Student: The target is a CENP-V/GFA domain-containing protein from Pseudomonadota: MKRHIGSCSCGEIEFCFENDPINSIFCYCKACQALTGSDKWFGVWVPKDNFNFTKGTPSSYTRKGNSSQNVNYLFCGKCSTAVCAEITAGNFYSVSATALQNNEFQPRMSIYASSAPSWATFPSGLPTFDTLPPGMGG

The starting nanobody is: EVQLVESGGGLVQPGRSLTLSCAASGFDIFYYIVGWYRQAPGKQRELVAAIVYSYIKYADSVKGRFTISRDNAKNSIYLQMNSLRPEDTALYYCARGSFKSAGKPDVWGQGTQVTVSS

Predicted structure:
Amino acid sequence: MKRHIGSCSCGEIEFCFENDPINSIFCYCKACQALTGSDKWFGVWVPKDNFNFTKGTPSSYTRKGNSSQNVNYLFCGKCSTAVCAEITAGNFYSVSATALQNNEFQPRMSIYASSAPSWATFPSGLPTFDTLPPGMGG
Amino acid sequence: EVQLVESGGGLVQPGRSLTLSCAASGFDIFYYIVGWYRQAPGKQRELVAAIVYSYIKYADSVKGRFTISRDNAKNSIYLQMNSLRPEDTALYYCARGSFKSAGKPDVWGQGTQVTVSS
Repeated sequence: MKRHIGSCSCGEIEFCFENDPINSIFCYCKACQALTGSDKWFGVWVPKDNFNFTKGTPSSYTRKGNSSQNVNYLFCGKCSTAVCAEITAGNFYSVSATALQNNEFQPRMSIYASSAPSWATFPSGLPTFDTLPPGMGG
Repeated sequence: EVQLVESGGGLVQPGRSLTLSCAASGFDIFYYIVGWYRQAPGKQRELVAAIVYSYIKYADSVKGRFTISRDNAKNSIYLQMNSLRPEDTALYYCARGSFKSAGKPDVWGQGTQVTVSS
């Protein structure tokens, strides 16, 4: 069984998750752009049962997702690192790939590409979807 | 049309192995939550194993004995069942779900019977 460990920039928030993630995704939606101040969010999808905060309590901000279900951003209130987003519709966390201790995950696809800013680029070897792939709603 | 077709069931002795196959048509299995469920006589249908993207989940009762695998080129999934026990006796179904329904299956195969008996 694999264990994956991560933290915010200042070390006040630590987390872990067990086993393999569901997926690892570049998301170019407008909400992800706002979250990162860039063209995309690189998220590692982790079932909630496999994820635990191990130090500290994150700050939170809730918005409605496309399904009208809550998306809860969890971040460090001290250093502002976005640790993960709780995707309540799918019962998983989208974990910041770069908050993990090691850069062990590679993106497997790009989603919401039609929302990307004109200066964005899409890795040529990844499946790329204007919104969502089949099976996710697209 | 969307279909799932199972094969490979049969009568086997305890401790032996079987491989179930499921051929999908009408959709690309890679993008869906696909897996195996089973229903023993008088019991509710239960998840055995599921695969989506890089993620695999097993029921606790089969961990270490059963292995789910996927062949995207053949649009098929498999269930390798080792060290079979009488309690594994059930009708085994291949199923497809999506994230839209939180993984609840929306397409089922016809089922293939596995009987583990002396």

Tutor: All the structures and binding outcomes here come from a model, and none is a measurement.

Student: What does F30I/Y53H do to the nanobody?

Tutor: Computed binding goes down sharply. In the parent sequence, F30 in CDR1 has no steady target contact, while Y53 in CDR2 rests against target I22, N23, M109 and M136. The variant cannot be placed reliably. A smaller, more polar histidine may suit that largely hydrophobic patch poorly, though the two edits are not separated.

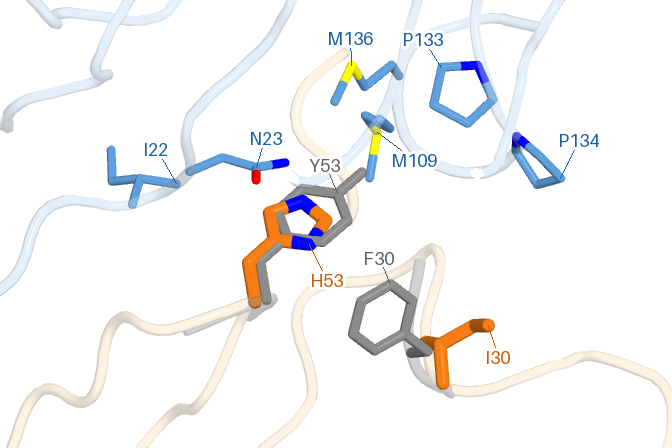
F30I/Y53H is overlaid on the parent pose near target I22, N23, M109 and M136, with old side chains gray, new ones orange and target residues blue. Only one of the repeated predictions is pictured each time, with dashes for its possible hydrogen bonds; a bond that most other predictions lack is treated as absent in the text.

Student: What about Y55I, in CDR2?

Tutor: This variant is a poorer predicted binder. Y55 lies against target I22 and P47, and with isoleucine the model finds no convincing pose. Hydrophobic character alone apparently does not replace the tyrosine in this background.

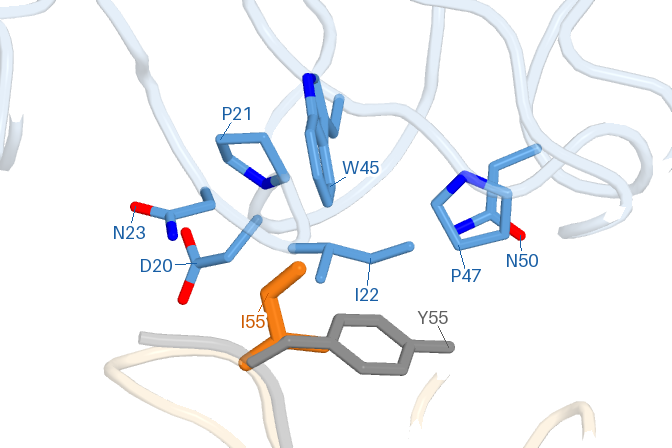
Y55I is laid onto the parent pose beside target P21, I22 and P47.

Student: How does S98A/F99T fare in CDR3?

Tutor: The calculation strongly disfavors it. S98 touches target G135, while F99 sits against target I22, W45 and M136 and makes a backbone-to-backbone hydrogen bond with G135. The variant's contacts are uncertain. Threonine is plausibly too short and polar to cover that surface, but the alanine may also contribute.

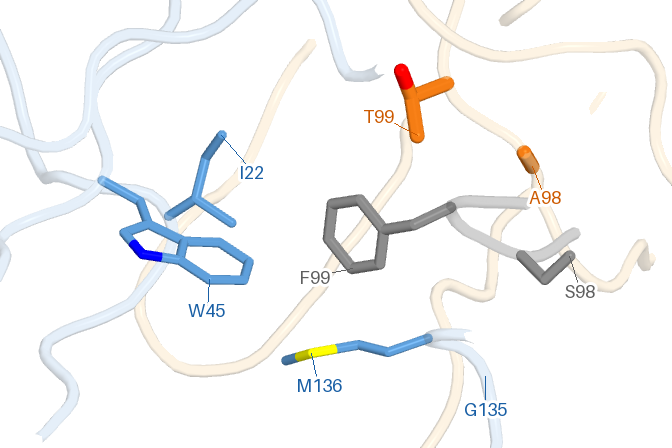
S98A/F99T is superimposed on the parent pose with target I22, W45, G135 and M136.

Student: And Y31E/Y32R in CDR1?

Tutor: That pair is predicted to be very damaging. Y31 contacts target F129, P133 and P134, and Y32 contacts target P134 and G135. No dependable pose emerges for the variant. Aromatic faces stack well on proline rings, and flexible, charged side chains are probably poor substitutes along this target loop.

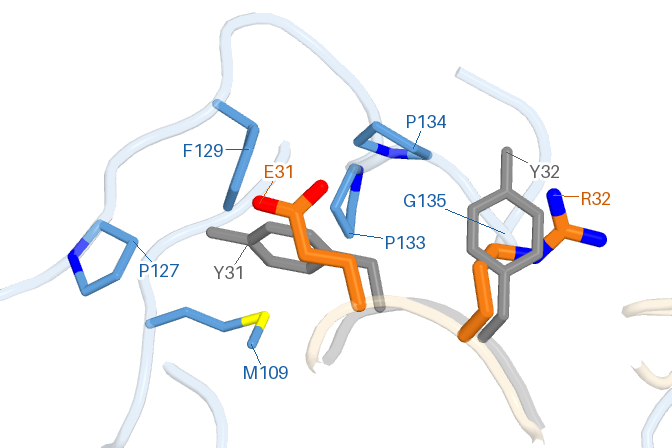
Y31E/Y32R is placed on the parent pose near target F129, P133, P134 and G135.

Student: What happens with Y31A alone?

Tutor: It is inferior by the score. Alanine removes the ring that meets target F129, P133 and P134, and the model no longer settles on a binding arrangement. This single edit suggests that the Y31 side chain matters in its own right. The starting nanobody remains the parent sequence.

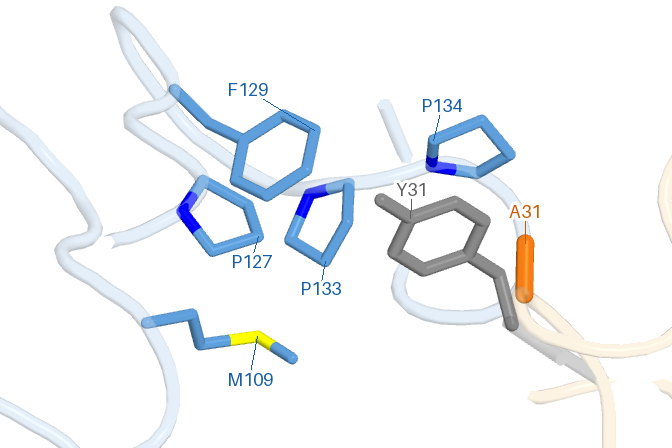
Y31A is overlaid on the parent pose beside target F129, P133 and P134.

Student: What does Y53F/F99L give?

Tutor: Computed binding goes up, and this variant becomes the parent sequence. F53 keeps the contacts with target I22, N23, M109 and M136. L99 likewise retains target I22, W45 and M136, along with the backbone hydrogen bond to G135. Leucine may fit that hydrophobic surface more comfortably, but the unchanged contacts do not explain the gain or show which edit supplies it.

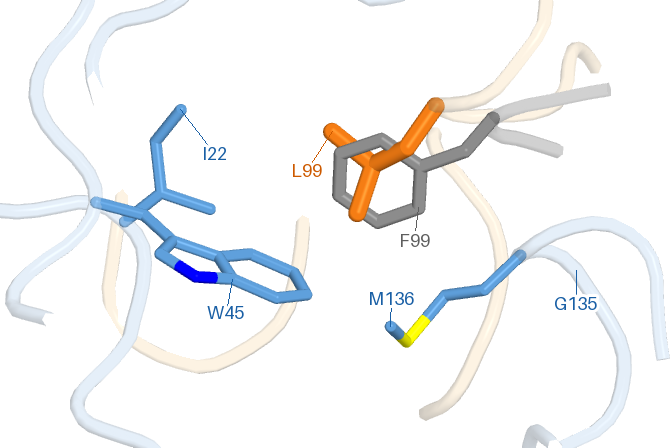
F99L is shown with target I22, W45, G135 and M136.

Student: How about Y32F/L99V?

Tutor: It is a much poorer predicted binder. Binder position 32 loses its hydroxyl beside target P134 and G135, and position 99 becomes shorter where it meets target I22, W45 and M136. There is no trustworthy pose to inspect. Valine branches close to the backbone and may lack leucine's reach, although the missing hydroxyl could matter too.

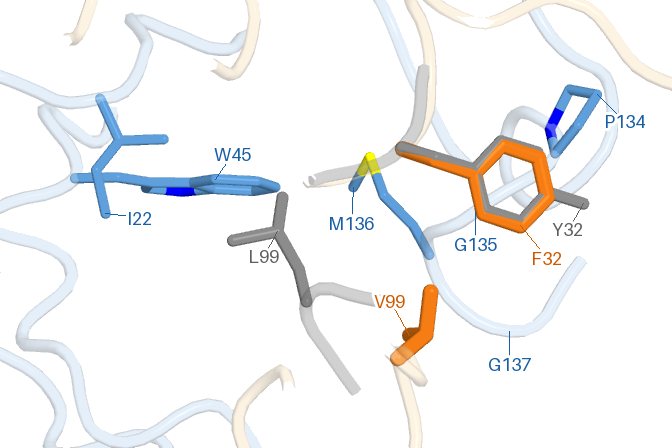
Y32F/L99V is laid onto the parent pose near target I22, W45, P134, G135 and M136.

Student: What is the result for Y31W/Y32D?

Tutor: Computed binding falls steeply. The two parent tyrosines cover target F129 and the stretch from P133 to G135, whereas the variant's placement is unresolved. Tryptophan may be too bulky, or aspartate may bring an unpaired charge against a nonpolar loop. Keeping one aromatic residue in the pair is not enough here.

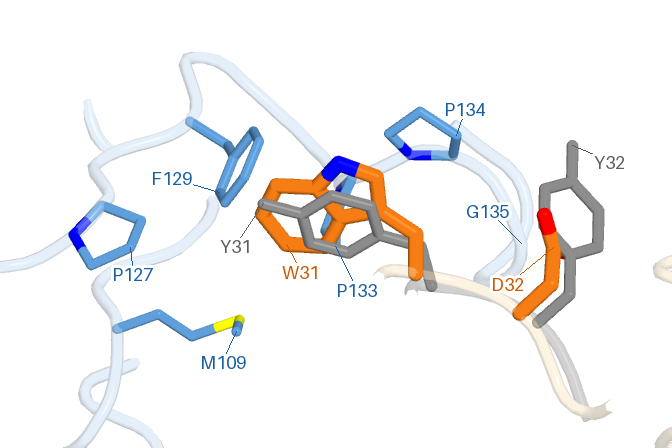
Y31W/Y32D is superimposed on the parent pose with target F129, P133, P134 and G135.

Student: And F30Y/K100F?

Tutor: The calculation favors it, so both edits enter the parent sequence. In CDR3, K100 contacts target G137, whereas F100 reaches target A89, F92, L132 and M136. Neighboring binder L99 also trades target I22 for F92. Binder position 30 has no steady contact before or after. Covering a hydrophobic patch with the new ring is the likeliest explanation, though no variant isolates that edit.

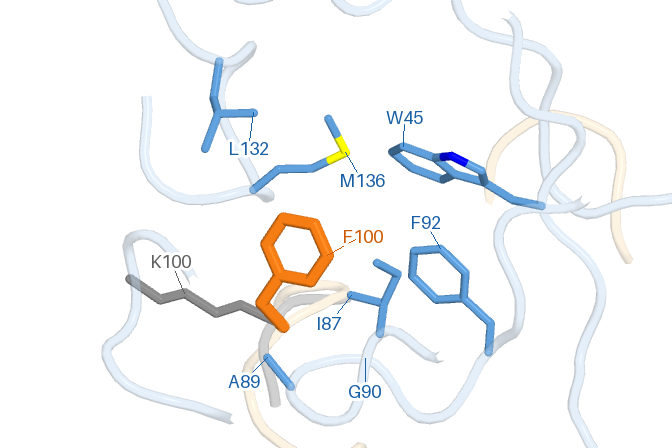
K100F is shown among target A89, F92, L132 and M136.

Student: What does Y55S/S98G do?

Tutor: It is predicted to be tolerated, with about the same computed binding, and the parent sequence stays as it is. S55 still meets target I22 but gives up P47. G98 only grazes target G135, as the serine does in this parent, and binder A102 loses a backbone hydrogen bond with target A89. Neither original side chain seems essential in this background, despite the earlier result for Y55I.

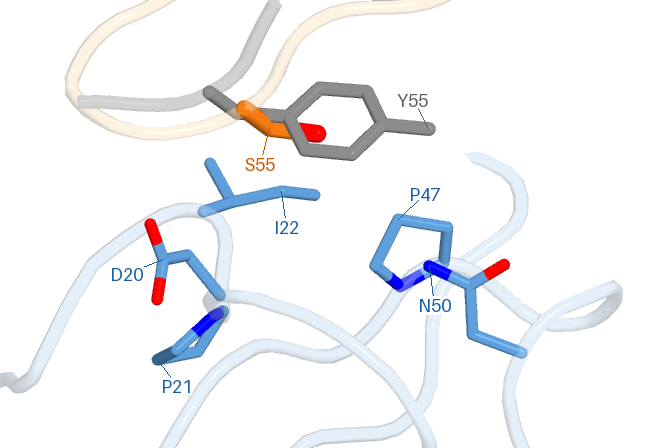
Y55S is shown beside target P21, I22 and P47.

Student: How does F53M/S54D compare?

Tutor: It is far inferior by the score. M53 keeps target I22, N23 and M136 but loses M109. In CDR2, S54 hydrogen-bonds to target R108 and the P21 backbone, while D54 forms a salt bridge with R108 and a backbone hydrogen bond with target I22. The salt bridge looks attractive, but it may not repay the loss of the flat ring and the serine's bonds.

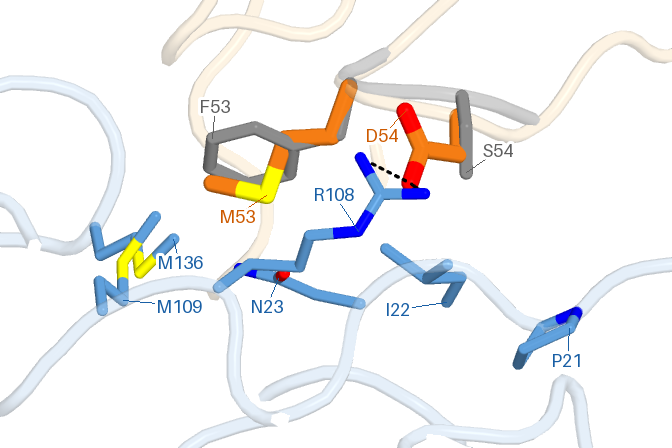
F53M/S54D is shown with target P21, I22, R108, M109 and M136.

Student: What about S54Q/L99Q?

Tutor: Computed binding drops a long way. The edits replace the small serine bonded to target P21 and R108, and the leucine nestled against target W45, F92 and M136. The model cannot dock the variant with confidence. Glutamine could be too long for the first site, too polar for the second, or both.

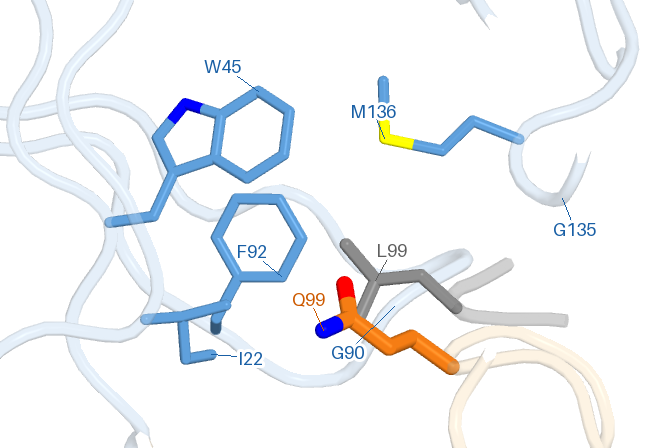
L99Q is overlaid on the parent pose near target W45, F92, G135 and M136.

Student: What happens with F53Y?

Tutor: It is predicted to be advantageous, and tyrosine returns to the parent sequence. The ring still lies against target I22, N23, M109 and M136, and binder F100 gains a backbone hydrogen bond with target M136. The hydroxyl has no evident bonding partner, so it may act by subtly adjusting how the loops sit. This also hints that leucine drives the earlier Y53F/F99L gain, although the background differs.

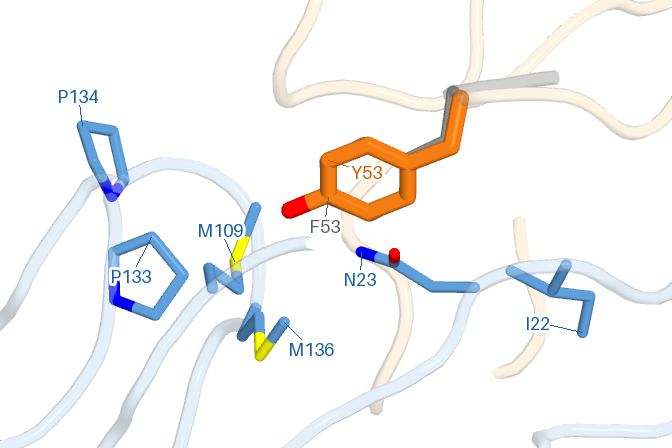
F53Y is shown against target I22, N23, M109 and M136.

Student: And Y32M/K57I?

Tutor: This variant is heavily disfavored by the calculation. Y32 leans on target P134 and G135, while K57 in CDR2 only brushes target D49. With no reliable pose, the new contacts are unknown. Losing the ring against the proline seems the more likely cause, but an effect of removing the lysine cannot be excluded.

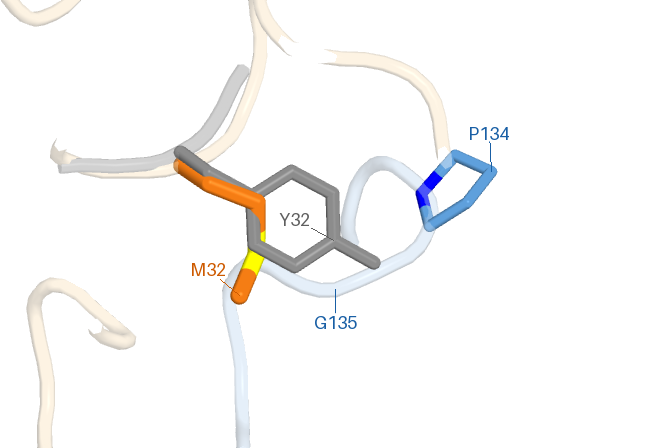
Y32M is shown beside target P134 and G135.

Student: How does Y53F/S54G fare?

Tutor: Computed binding goes down. F53 has the same target partners as the tyrosine. G54 keeps the backbone-to-backbone bond with target I22, but lacks the hydroxyl through which S54 bonds to the backbone of target P21 and I22. Binder Y31 loses target P134, and binder F100 loses its bond to target M136. A new bond from binder S98 to the target G135 backbone apparently does not compensate.

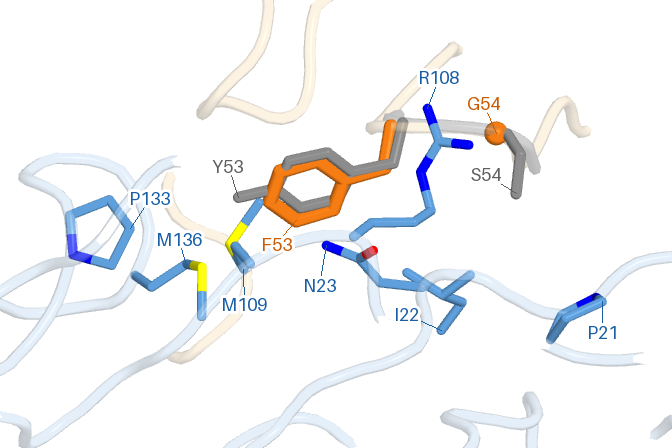
Y53F/S54G is shown with target P21, I22, N23, M109 and M136.

Student: What does Y53N/F100M give?

Tutor: It is a far poorer predicted binder. N53 hydrogen-bonds to the target I22 backbone and touches R108, but the tyrosine's hydrophobic contacts disappear, as do the bonds from binder S54 to target P21 and I22. M100 keeps target F92 and M136, exchanges L132 for W45 and loses the backbone bond to M136. Binder S98 gains a bond to target G135. The two rings may help seat the nearby hydrogen bonds, though their shares cannot be separated.

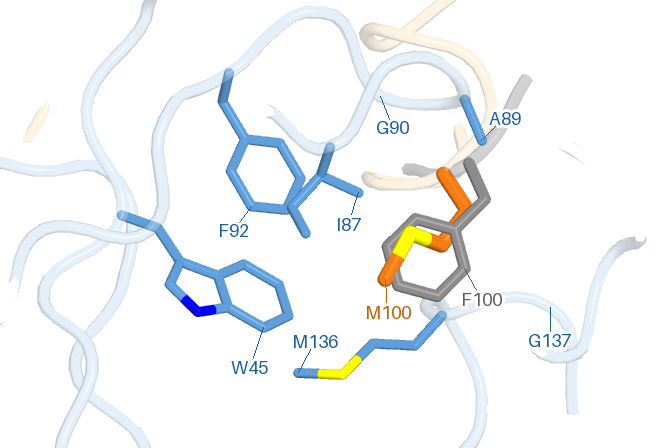
F100M is shown among target W45, F92 and M136.

Student: Which sequence comes out best overall?

Tutor: The variant carrying F30Y/F99L/K100F, with Y53 as at the start. It is a far better predicted binder than the starting nanobody, and its interface is modelled with confidence: EVQLVESGGGLVQPGRSLTLSCAASGFDIYYYIVGWYRQAPGKQRELVAAIVYSYIKYADSVKGRFTISRDNAKNSIYLQMNSLRPEDTALYYCARGSLFSAGKPDVWGQGTQVTVSS

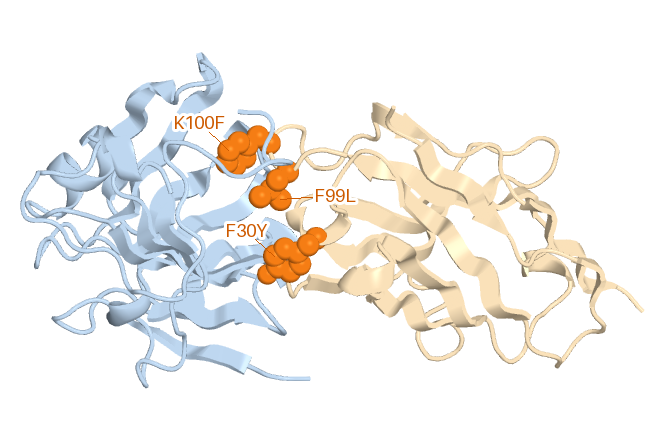
The whole final complex has the target in pale blue and the binder in pale orange, with the F30Y/F99L/K100F side chains as orange spheres.

Student: So what does this target want from a binder?

Tutor: The predictions favor hydrophobic contact from all three CDRs, supported by hydrogen bonds to the target backbone. In CDR1, that means Y31 against target F129, P133 and P134, and Y32 against target P134 and G135. In CDR2, it means an aromatic ring at 53, preferably tyrosine, over target I22, N23, M109 and M136, with a small serine at 54 bonding to the backbone of target P21 and I22. In CDR3, the favored combination is L99 against target W45, F92 and M136, and F100 against target F92, L132 and M136, with their backbones bonded to target G135 and M136.

Binder positions 55 and 98 appear more forgiving, at least to serine and glycine together, and position 30 makes no steady contact. The predictions argue against alanine at 31 and isoleucine at 55. With the caution that the evidence comes from paired edits, they also discourage charges at 31 and 32, replacing Y32 or S54, nonaromatic residues at 53 or 100, and short or polar side chains at 99. A new salt bridge or hydrogen bond is not expected to help if it costs the ring contacts and backbone bonds already there.